Designing a nanobody against a sigma 54 modulation protein

How can a binder grip a surface where exposed strand backbone and greasy side chains lie among both acidic and basic groups? Any polar group stripped of water needs a new partner, and any added bulk needs room. The target posing this problem is a sigma 54 modulation/S30EA-like ribosomal protein from Pseudomonadota. Structures here are predictions, and every statement about binding is inferred from them without measurement.

Target sequence: MRIKISTDNSMDGSEGLANAIRDLVQNELTNLEDHISSIEVHLSNPVGGTKGETEKHCMLEARLKGQKPTVVTHTALTAEQAAKGAASKMKSSLGSILGKQGDDHQSIRGDLEG

Starting nanobody: QVQLVESGGGLVQAGDSLRLSCAASGRTSRIVLMAWFRQAPGKEREFVAAILRRSDSTYYADSVRGRFTISKDNAKNTVNLRMNSLKSEDTAIYYCAAVVNDVIQMANLLGQVHYWGQGTQVTVSS

Co-folded model of the target and the binder:
Amino acid sequence: MRIKISTDNSMDGSEGLANAIRDLVQNELTNLEDHISSIEVHLSNPVGGTKGETEKHCMLEARLKGQKPTVVTHTALTAEQAAKGAASKMKSSLGSILGKQGDDHQSIRGDLEG
Amino acid sequence: QVQLVESGGGLVQAGDSLRLSCAASGRTSRIVLMAWFRQAPGKEREFVAAILRRSDSTYYADSVRGRFTISKDNAKNTVNLRMNSLKSEDTAIYYCAAVVNDVIQMANLLGQVHYWGQGTQVTVSS
């Protein structure tokens, strides 16, 4: 599974942070990796790095093979927390899409109560 | 709680350019993505282009890729659609849209729109 990491501002520990984020995203999405063609991770610090706590913003863009992208966002106090939250949202979203694909809309039509 | 107002539509000839603008007001801090859709008479509303508020990521329908450019000005809460090389099949009402969800599936963006503008007519004559 190819994971591209980018930042739009100066952020602490660029290589170490990138590796930590890659591992977090890889671990969260590992059960879906055979279905994913690409993942892009965009990290940002929406305010300048002043002494106040600024939240970190993570956006994930993932593409299932042969499909349009899914985009998720998450904001948290650290880049790692933002990425973990975004990866969890992505896992849920892609899992839902794959469930619909596997059923060929069967879950939409037929499964009330079991 | 978000209001969207389009402007810039009109009548032009094939091959011309036109620039649409969408101003957002109200509770805009929750907007994640802004987009343009269009609807020709007798057809369903279709996706044209989208842009994320917190990144430079843009998305285009295949029918407009290379001809249309979406851009934003976050300070003014506006999104623009520059339409070059217009064709008669681009004739439609163009709608500005805003998405406040933090999970967005681009394959079904239409079903995830929370706020719509009133629309602006674009007519391209041959």
């Amino acid at each position: 599974m190819r994971i591209k990491i980018s930042t739009d501002n100066s952020m602490d520990g660029s290589e170490g942070l990138a590796n930590a984020i890659r591992d977090l995203v890889q671990n969260e999405l590992t059960n879906l990796e055979d279905h994913i063609s690409s993942i892009e991770v965009h990290l940002s610090n929406p305010v300048g790095g002043t002494k106040g706590e600024t939240e970190k913003h993570c956006m994930l863009e993932a593409r299932l093979k042969g499909q349009k992208p899914t985009v998720v966002t998450h904001t948290a106090l650290t880049a790692e927390q933002a990425a973990k939250g975004a990866a969890s949202k992505m896992k849920s979203s892609l899992g839902s899409i794959l469930g619909k694909q596997g059923d060929d809309h069967q879950s939409i039509r037929g499964d009330l109560e079991g | 709680q978000v209001q969207l107002v389009e402007s810039g539509g009109g009548l032009v000839q094939a091959g011309d350019s036109l620039r649409l603008s969408c101003a957002a007001s109200g509770r805009t801090s929750r907007i994640v993505l802004m987009a343009w859709f269009r609807q020709a008479p007798g057809k369903e509303r279709e996706f044209v282009a989208a842009i994320l508020r917190r990144s430079d990521s843009t998305y285009y329908a295949d029918s407009v890729r290379g001809r249309f450019t979406i851009s934003k000005d976050n300070a003014k809460n506006t999104v623009n659609l520059r339409m070059n090389s217009l064709k008669s099949e681009d004739t439609a009402i163009y709608y500005c849209a805003a998405v406040v969800n933090d999970v967005i599936q681009m394959a079904n963006l239409l079903g995830q729109v929370h706020y719509w503008g009133q629309g602006t007519q674009v007519t391209v004559s041959s």

Numbering is sequential along each chain. The nanobody's CDR3 (including positions 100 to 107) pairs backbone to backbone with target Pro69, Val71 and Thr73, while CDR2 (including 52 to 59) lies against neighbouring strands. All substitutions are in the nanobody. Each variant is built on the reference, the best design so far, and its substitutions carry forward only if it comes out ahead.

1. Problem: What follows from Tyr59 to Met, Ile104 to Val and Gln105 to Thr? Solution: Computed binding goes down sharply. Met59 trades target Glu61 for Pro69, while Val104 keeps the backbone hydrogen bond to target Val71. The shorter Thr105 loses glutamine's hydrogen bond to target Ser93 and only grazes Ile97. Lost reach at 59 or 105 may be responsible.

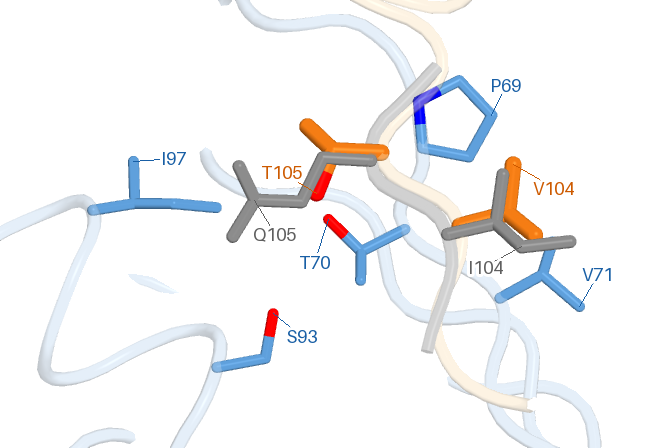
Gln105 to Thr and Ile104 to Val near target Val71, Ser93 and Ile97, with old side chains gray, new ones orange and target residues blue. Throughout, dashed lines are the polar contacts of just the one model drawn; the discussion ignores those that don't recur across predictions.

2. Problem: How do Tyr59 to Asn, Val103 to Trp and Met106 to Glu fare? Solution: The variant comes out far behind in the prediction. It has no reliable placement, so its contacts are unknown. Tryptophan may overcrowd valine's spot against target Val72 and Lys89, and glutamate may suit target Pro69 less than methionine does.

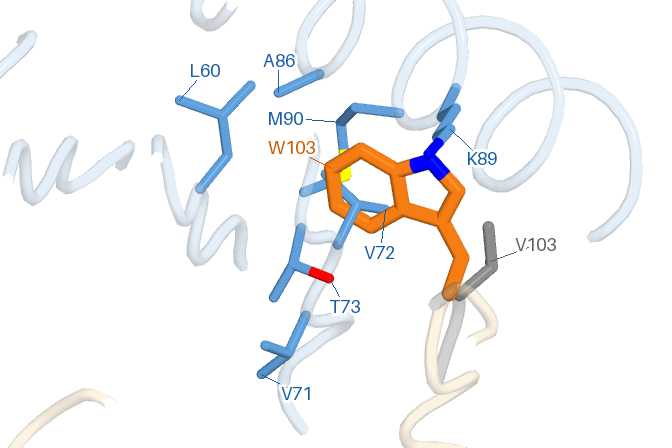
Val103 to Trp, laid onto the reference's pose, near target Val72 and Lys89.

3. Problem: What about Arg54 to Tyr with Ile104 to Glu? Solution: This is expected to be a much weaker binder. In the reference, Arg54 rests on target His57 and Ile104 pairs with target Val71. The variant's position is too uncertain to read, though a charge beside that nonpolar valine could be costly.

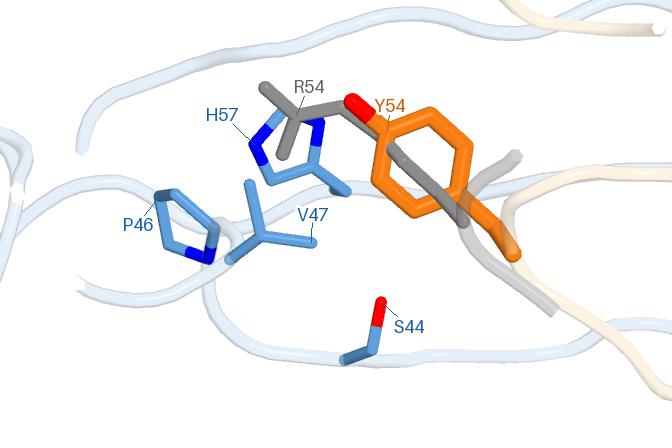
Arg54 to Tyr near target Ser44 and His57.

4. Problem: What comes of Val100 to Thr, Gln105 to Ile and Ala107 to Gly? Solution: Computed binding stays about level, and the reference stands. Neither residue at 100 touches the target steadily, and Gly107 largely gives up target Lys68. Ile105 loses the bond to target Ser93 but still leans on Ile97, suggesting that this hydrogen bond is dispensable.

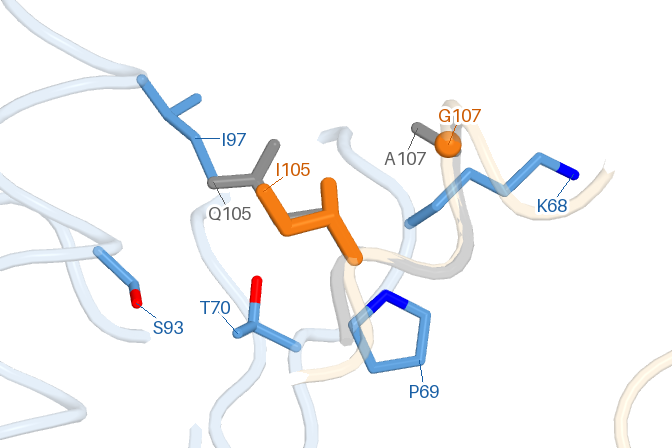
Gln105 to Ile and Ala107 to Gly near target Lys68, Ser93 and Ile97.

5. Problem: What do Ile104 to Thr and Gln105 to His do? Solution: The prediction is roughly a tie, so neither is kept. Thr104 preserves the backbone pairing, and His105 hydrogen-bonds to target Thr70 instead of Ser93 while staying against Ile97. Nanobody Arg54 gains target Ser44 and Val47, but Asp102 packs less against target Lys89. Gains and losses may cancel.

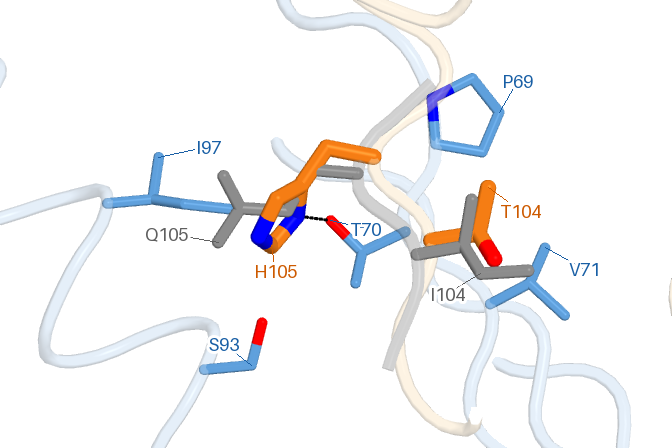
Gln105 to His and Ile104 to Thr near target Thr70, Val71 and Ile97.

6. Problem: Where do Tyr59 to Lys, Asp102 to His and Gln105 to His lead? Solution: The variant is predicted to bind more weakly. Lys59 forms a salt bridge with target Glu61 but approaches the positive Arg63. His102 exchanges the salt bridge to target Lys89 for a hydrogen bond to Thr73, and nanobody Val103 also leaves that lysine. These shifts may outweigh His105 bonding to both target Thr70 and Ser93.

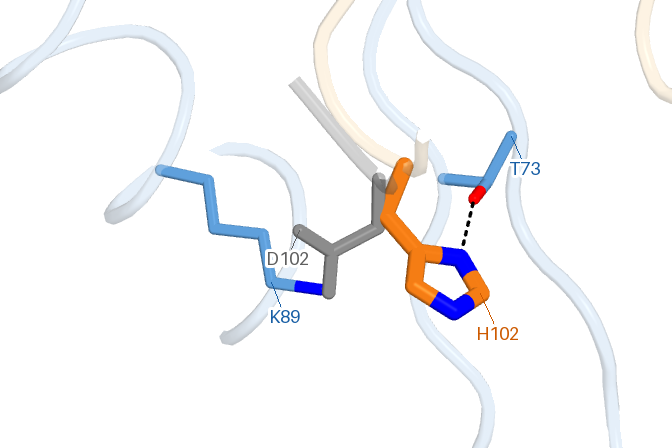
Asp102 to His beside target Thr73 and Lys89.

7. Problem: What is the effect of Asp102 to Ser, Val103 to Met and Ala107 to Gln? Solution: Computed binding falls steeply. Ser102 offers target Lys89 a hydrogen bond in place of a salt bridge. Met103 keeps target Val72 but shifts from Lys89 to Ser93, and Gln107 merely brushes target Lys68. A looser hold on both lysines is a plausible cause.

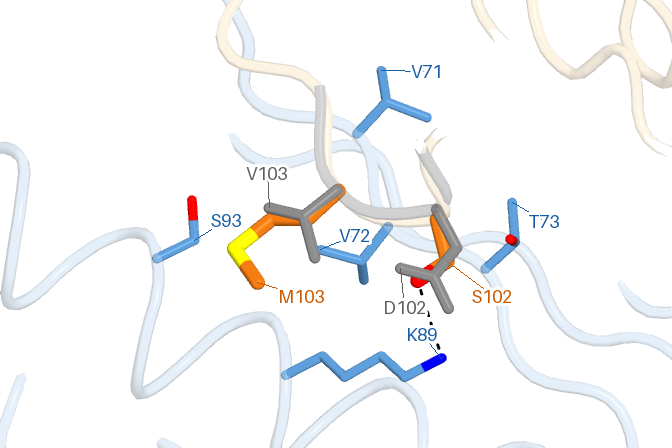
Asp102 to Ser and Val103 to Met near target Val72, Lys89 and Ser93.

8. Problem: How do Leu52 to Phe, Ser55 to Thr and Asp102 to Asn compare? Solution: They come out behind in the prediction. Phe52 retains target Met59 and Val71, and Thr55 settles against target His42 and Met59. Asn102, similar in shape but neutral, bonds to target Thr73 and lets go of Lys89, while nanobody Gln105 loses target Ser93. The missing charge may contribute.

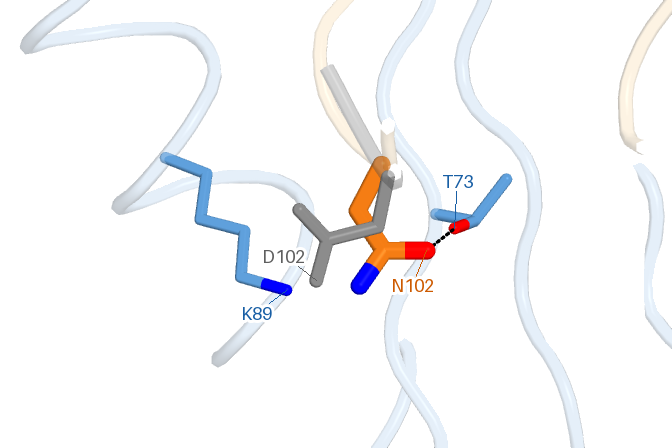
Asp102 to Asn beside target Thr73 and Lys89.

9. Problem: What happens with Val103 to Phe and Met106 to Trp? Solution: A far weaker binder is expected. No dependable pose emerges. Both rings enter the CDR3 stretch that lies along target Pro69 to Thr73, where their bulk could obstruct backbone pairing.

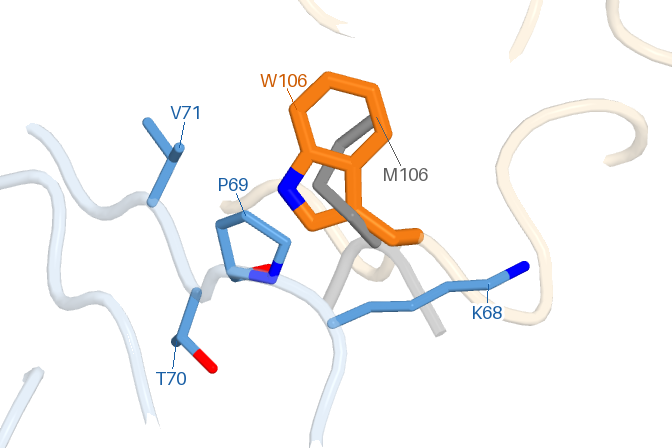
Met106 to Trp near target Lys68 and Pro69.

10. Problem: What results from Leu52 to Ile and Ile104 to Val? Solution: The variant is predicted to bind more tightly and becomes the reference. Ile52 touches target Met59 and Val71 as leucine does, and Val104 keeps its backbone bond, so the contacts leave the gain unexplained. Val104 also appears in variant 1, which points toward the other substitutions for that loss.

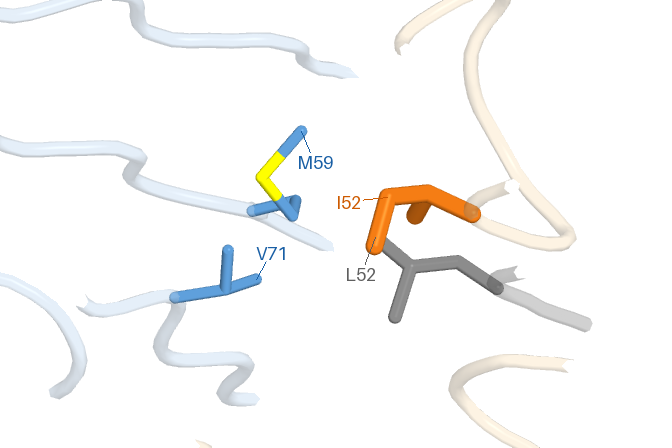
Leu52 to Ile beside target Met59 and Val71.

11. Problem: What about Ser55 to Ala, Ser57 to Lys and Val104 to Phe? Solution: Computed binding goes up, and all three enter the reference. Where serine hardly reaches, Lys57 forms salt bridges with target Glu40 and Glu61 and lies against His42 and Met59. Ala55 adds target Met59 to its His42 contact, and Phe104 adds packing on target Val71. Nanobody Arg54 gains a backbone bond to target Ser44, while Ile52, Tyr59 and Gln105 lose target Val71, Pro69 and Ser93 respectively. Charge pairing and nonpolar cover probably help, though their shares cannot be separated.

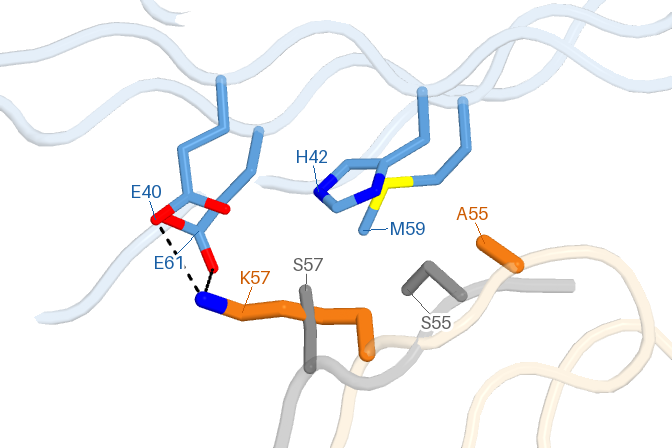
Ser57 to Lys and Ser55 to Ala near target Glu40, His42, Met59 and Glu61.

12. Problem: How do Arg54 to His and Asp102 to Arg fare? Solution: Computed binding is little changed, and the reference stays. His54 keeps target Ser44, Pro46 and His57, losing the bond to Asn45. Arg102 preserves the backbone bond to target Thr73 but puts a positive charge near Lys89. The contacts do not explain this tolerance, which suggests the aspartate's salt bridge is not essential.

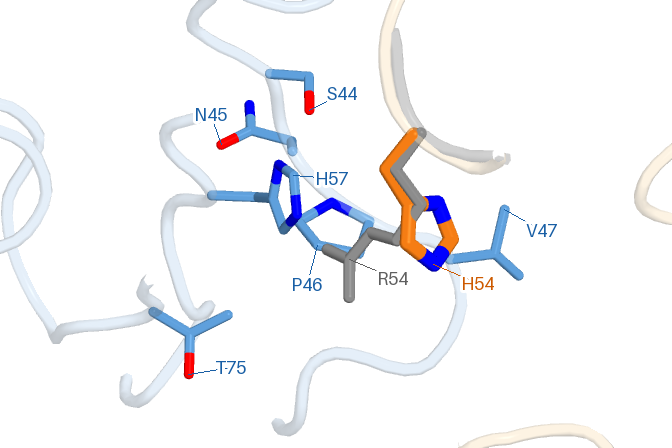
Arg54 to His near target Ser44, Asn45, Pro46 and His57.

13. Problem: What follows from Lys57 to Asp and Tyr59 to Phe? Solution: The variant is predicted to bind much more weakly. Asp57 still touches target His42 and Met59 but loses the salt bridges to Glu40 and Glu61. Phe59 gains target Val71 yet lacks the hydroxyl that bonds to Glu61, and nanobody Arg54 loses target Ser44. The acidic patch probably suffers from losing its partners.

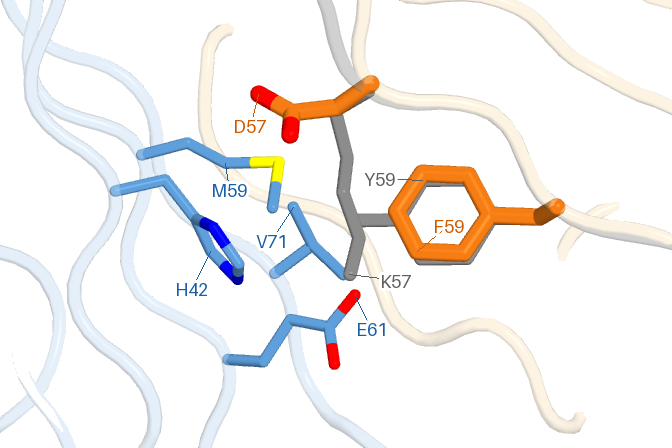
Lys57 to Asp and Tyr59 to Phe near target His42, Met59 and Glu61, with the old binder laid onto the new pose.

14. Problem: What do Tyr59 to Thr, Asp102 to His and Val103 to Trp do? Solution: They land far behind in the prediction. The nanobody cannot be placed with confidence. All three reference residues contact target Glu61 or Lys89, so blame is uncertain, but enlarging position 103 again accompanies a large loss.

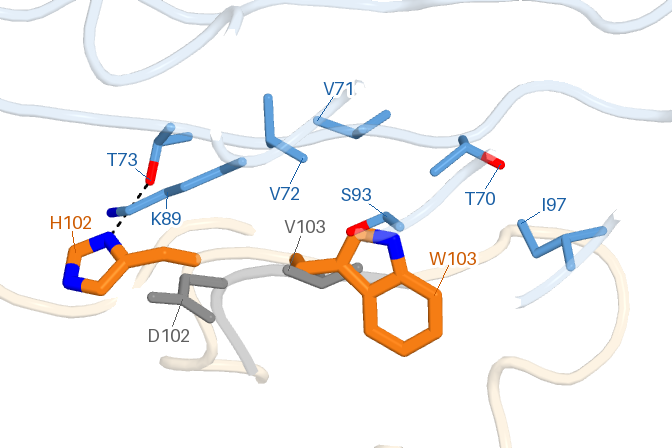
Asp102 to His and Val103 to Trp near target Val72, Thr73 and Lys89.

15. Problem: What comes of Val32 to Thr, in CDR1, with Asp102 to Lys? Solution: A weaker binder is expected. Either residue at 32 just skims target Thr73. Lys102 keeps the backbone bond but loses target Lys89, and nanobody Arg54 loses target Asn45. Since variant 12 tolerates arginine at 102, charge reversal alone seems an incomplete explanation.

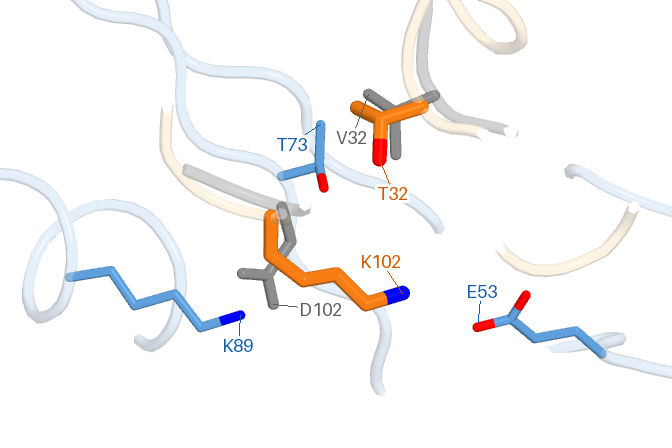
Asp102 to Lys and Val32 to Thr near target Thr73 and Lys89.

16. Problem: What is the effect of Arg54 to Gly and Phe104 to His? Solution: Computed binding drops a long way. His104 retains both the backbone bond and the packing with target Val71. Gly54 gives up the bonds to target Ser44 and Asn45 and the packing on Pro46 and His57, making it the likelier cause.

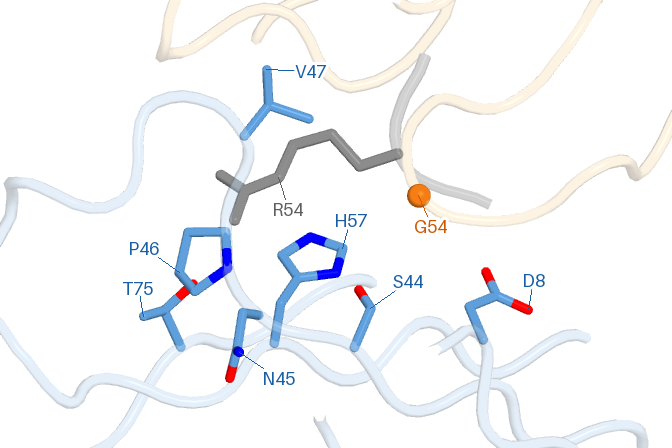
Arg54 to Gly near target Ser44, Asn45, Pro46 and His57.

17. Problem: Where do Tyr59 to Glu and Phe104 to Ile lead? Solution: The variant comes out behind in the prediction. Glu59 forms a salt bridge with target Arg63 but probably repels Glu61. Ile104 keeps the backbone bond without the ring's packing on target Val71. Nanobody Ile52 and Gln105 regain target Val71 and Ser93, but Arg54 loses target Ser44, and Lys57 lifts off target His42 and Met59.

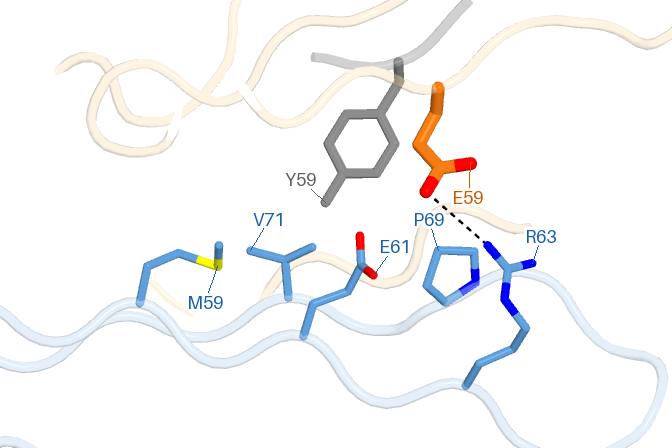
Tyr59 to Glu near target Glu61 and Arg63.

The best design is variant 11, which differs from the start by Leu52 to Ile, Ser55 to Ala, Ser57 to Lys and Ile104 to Phe. It is predicted to bind far more tightly than the start, with a confidently modelled interface.

Its sequence: QVQLVESGGGLVQAGDSLRLSCAASGRTSRIVLMAWFRQAPGKEREFVAAIIRRADKTYYADSVRGRFTISKDNAKNTVNLRMNSLKSEDTAIYYCAAVVNDVFQMANLLGQVHYWGQGTQVTVSS

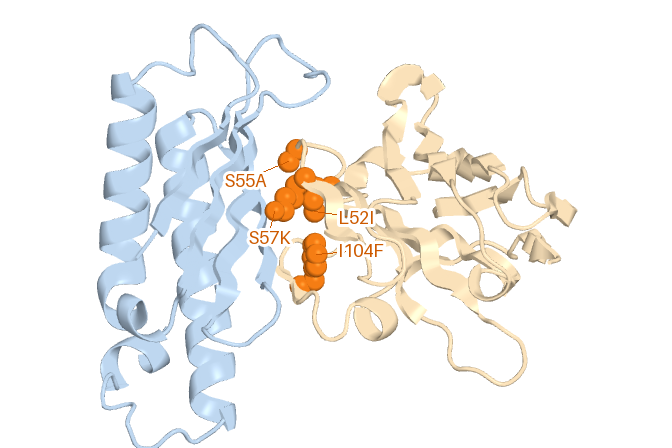
The whole final complex, with the target pale blue, the nanobody pale orange and side chains that differ from the start as orange spheres.

What does this target want? With no substitution tested alone, these preferences are inferences. In CDR3, the predictions favor backbone pairing through positions 102, 104 and 106, with compact valine at 103, phenylalanine over target Val71 at 104 and methionine against target Pro69 at 106. Position 105 needs enough reach for target Ile97. Aspartate at 102 suits target Lys89, although arginine is tolerated in one combination.

In CDR2, they favor isoleucine at 52 and alanine at 55 against target Met59, arginine or histidine at 54 against target Pro46 and His57, lysine at 57 between target Glu40 and Glu61, and tyrosine at 59 bonding to that same Glu61. They disfavor larger side chains at 103, glycine at 54, and acidic residues at 57, 59, 104 or 106.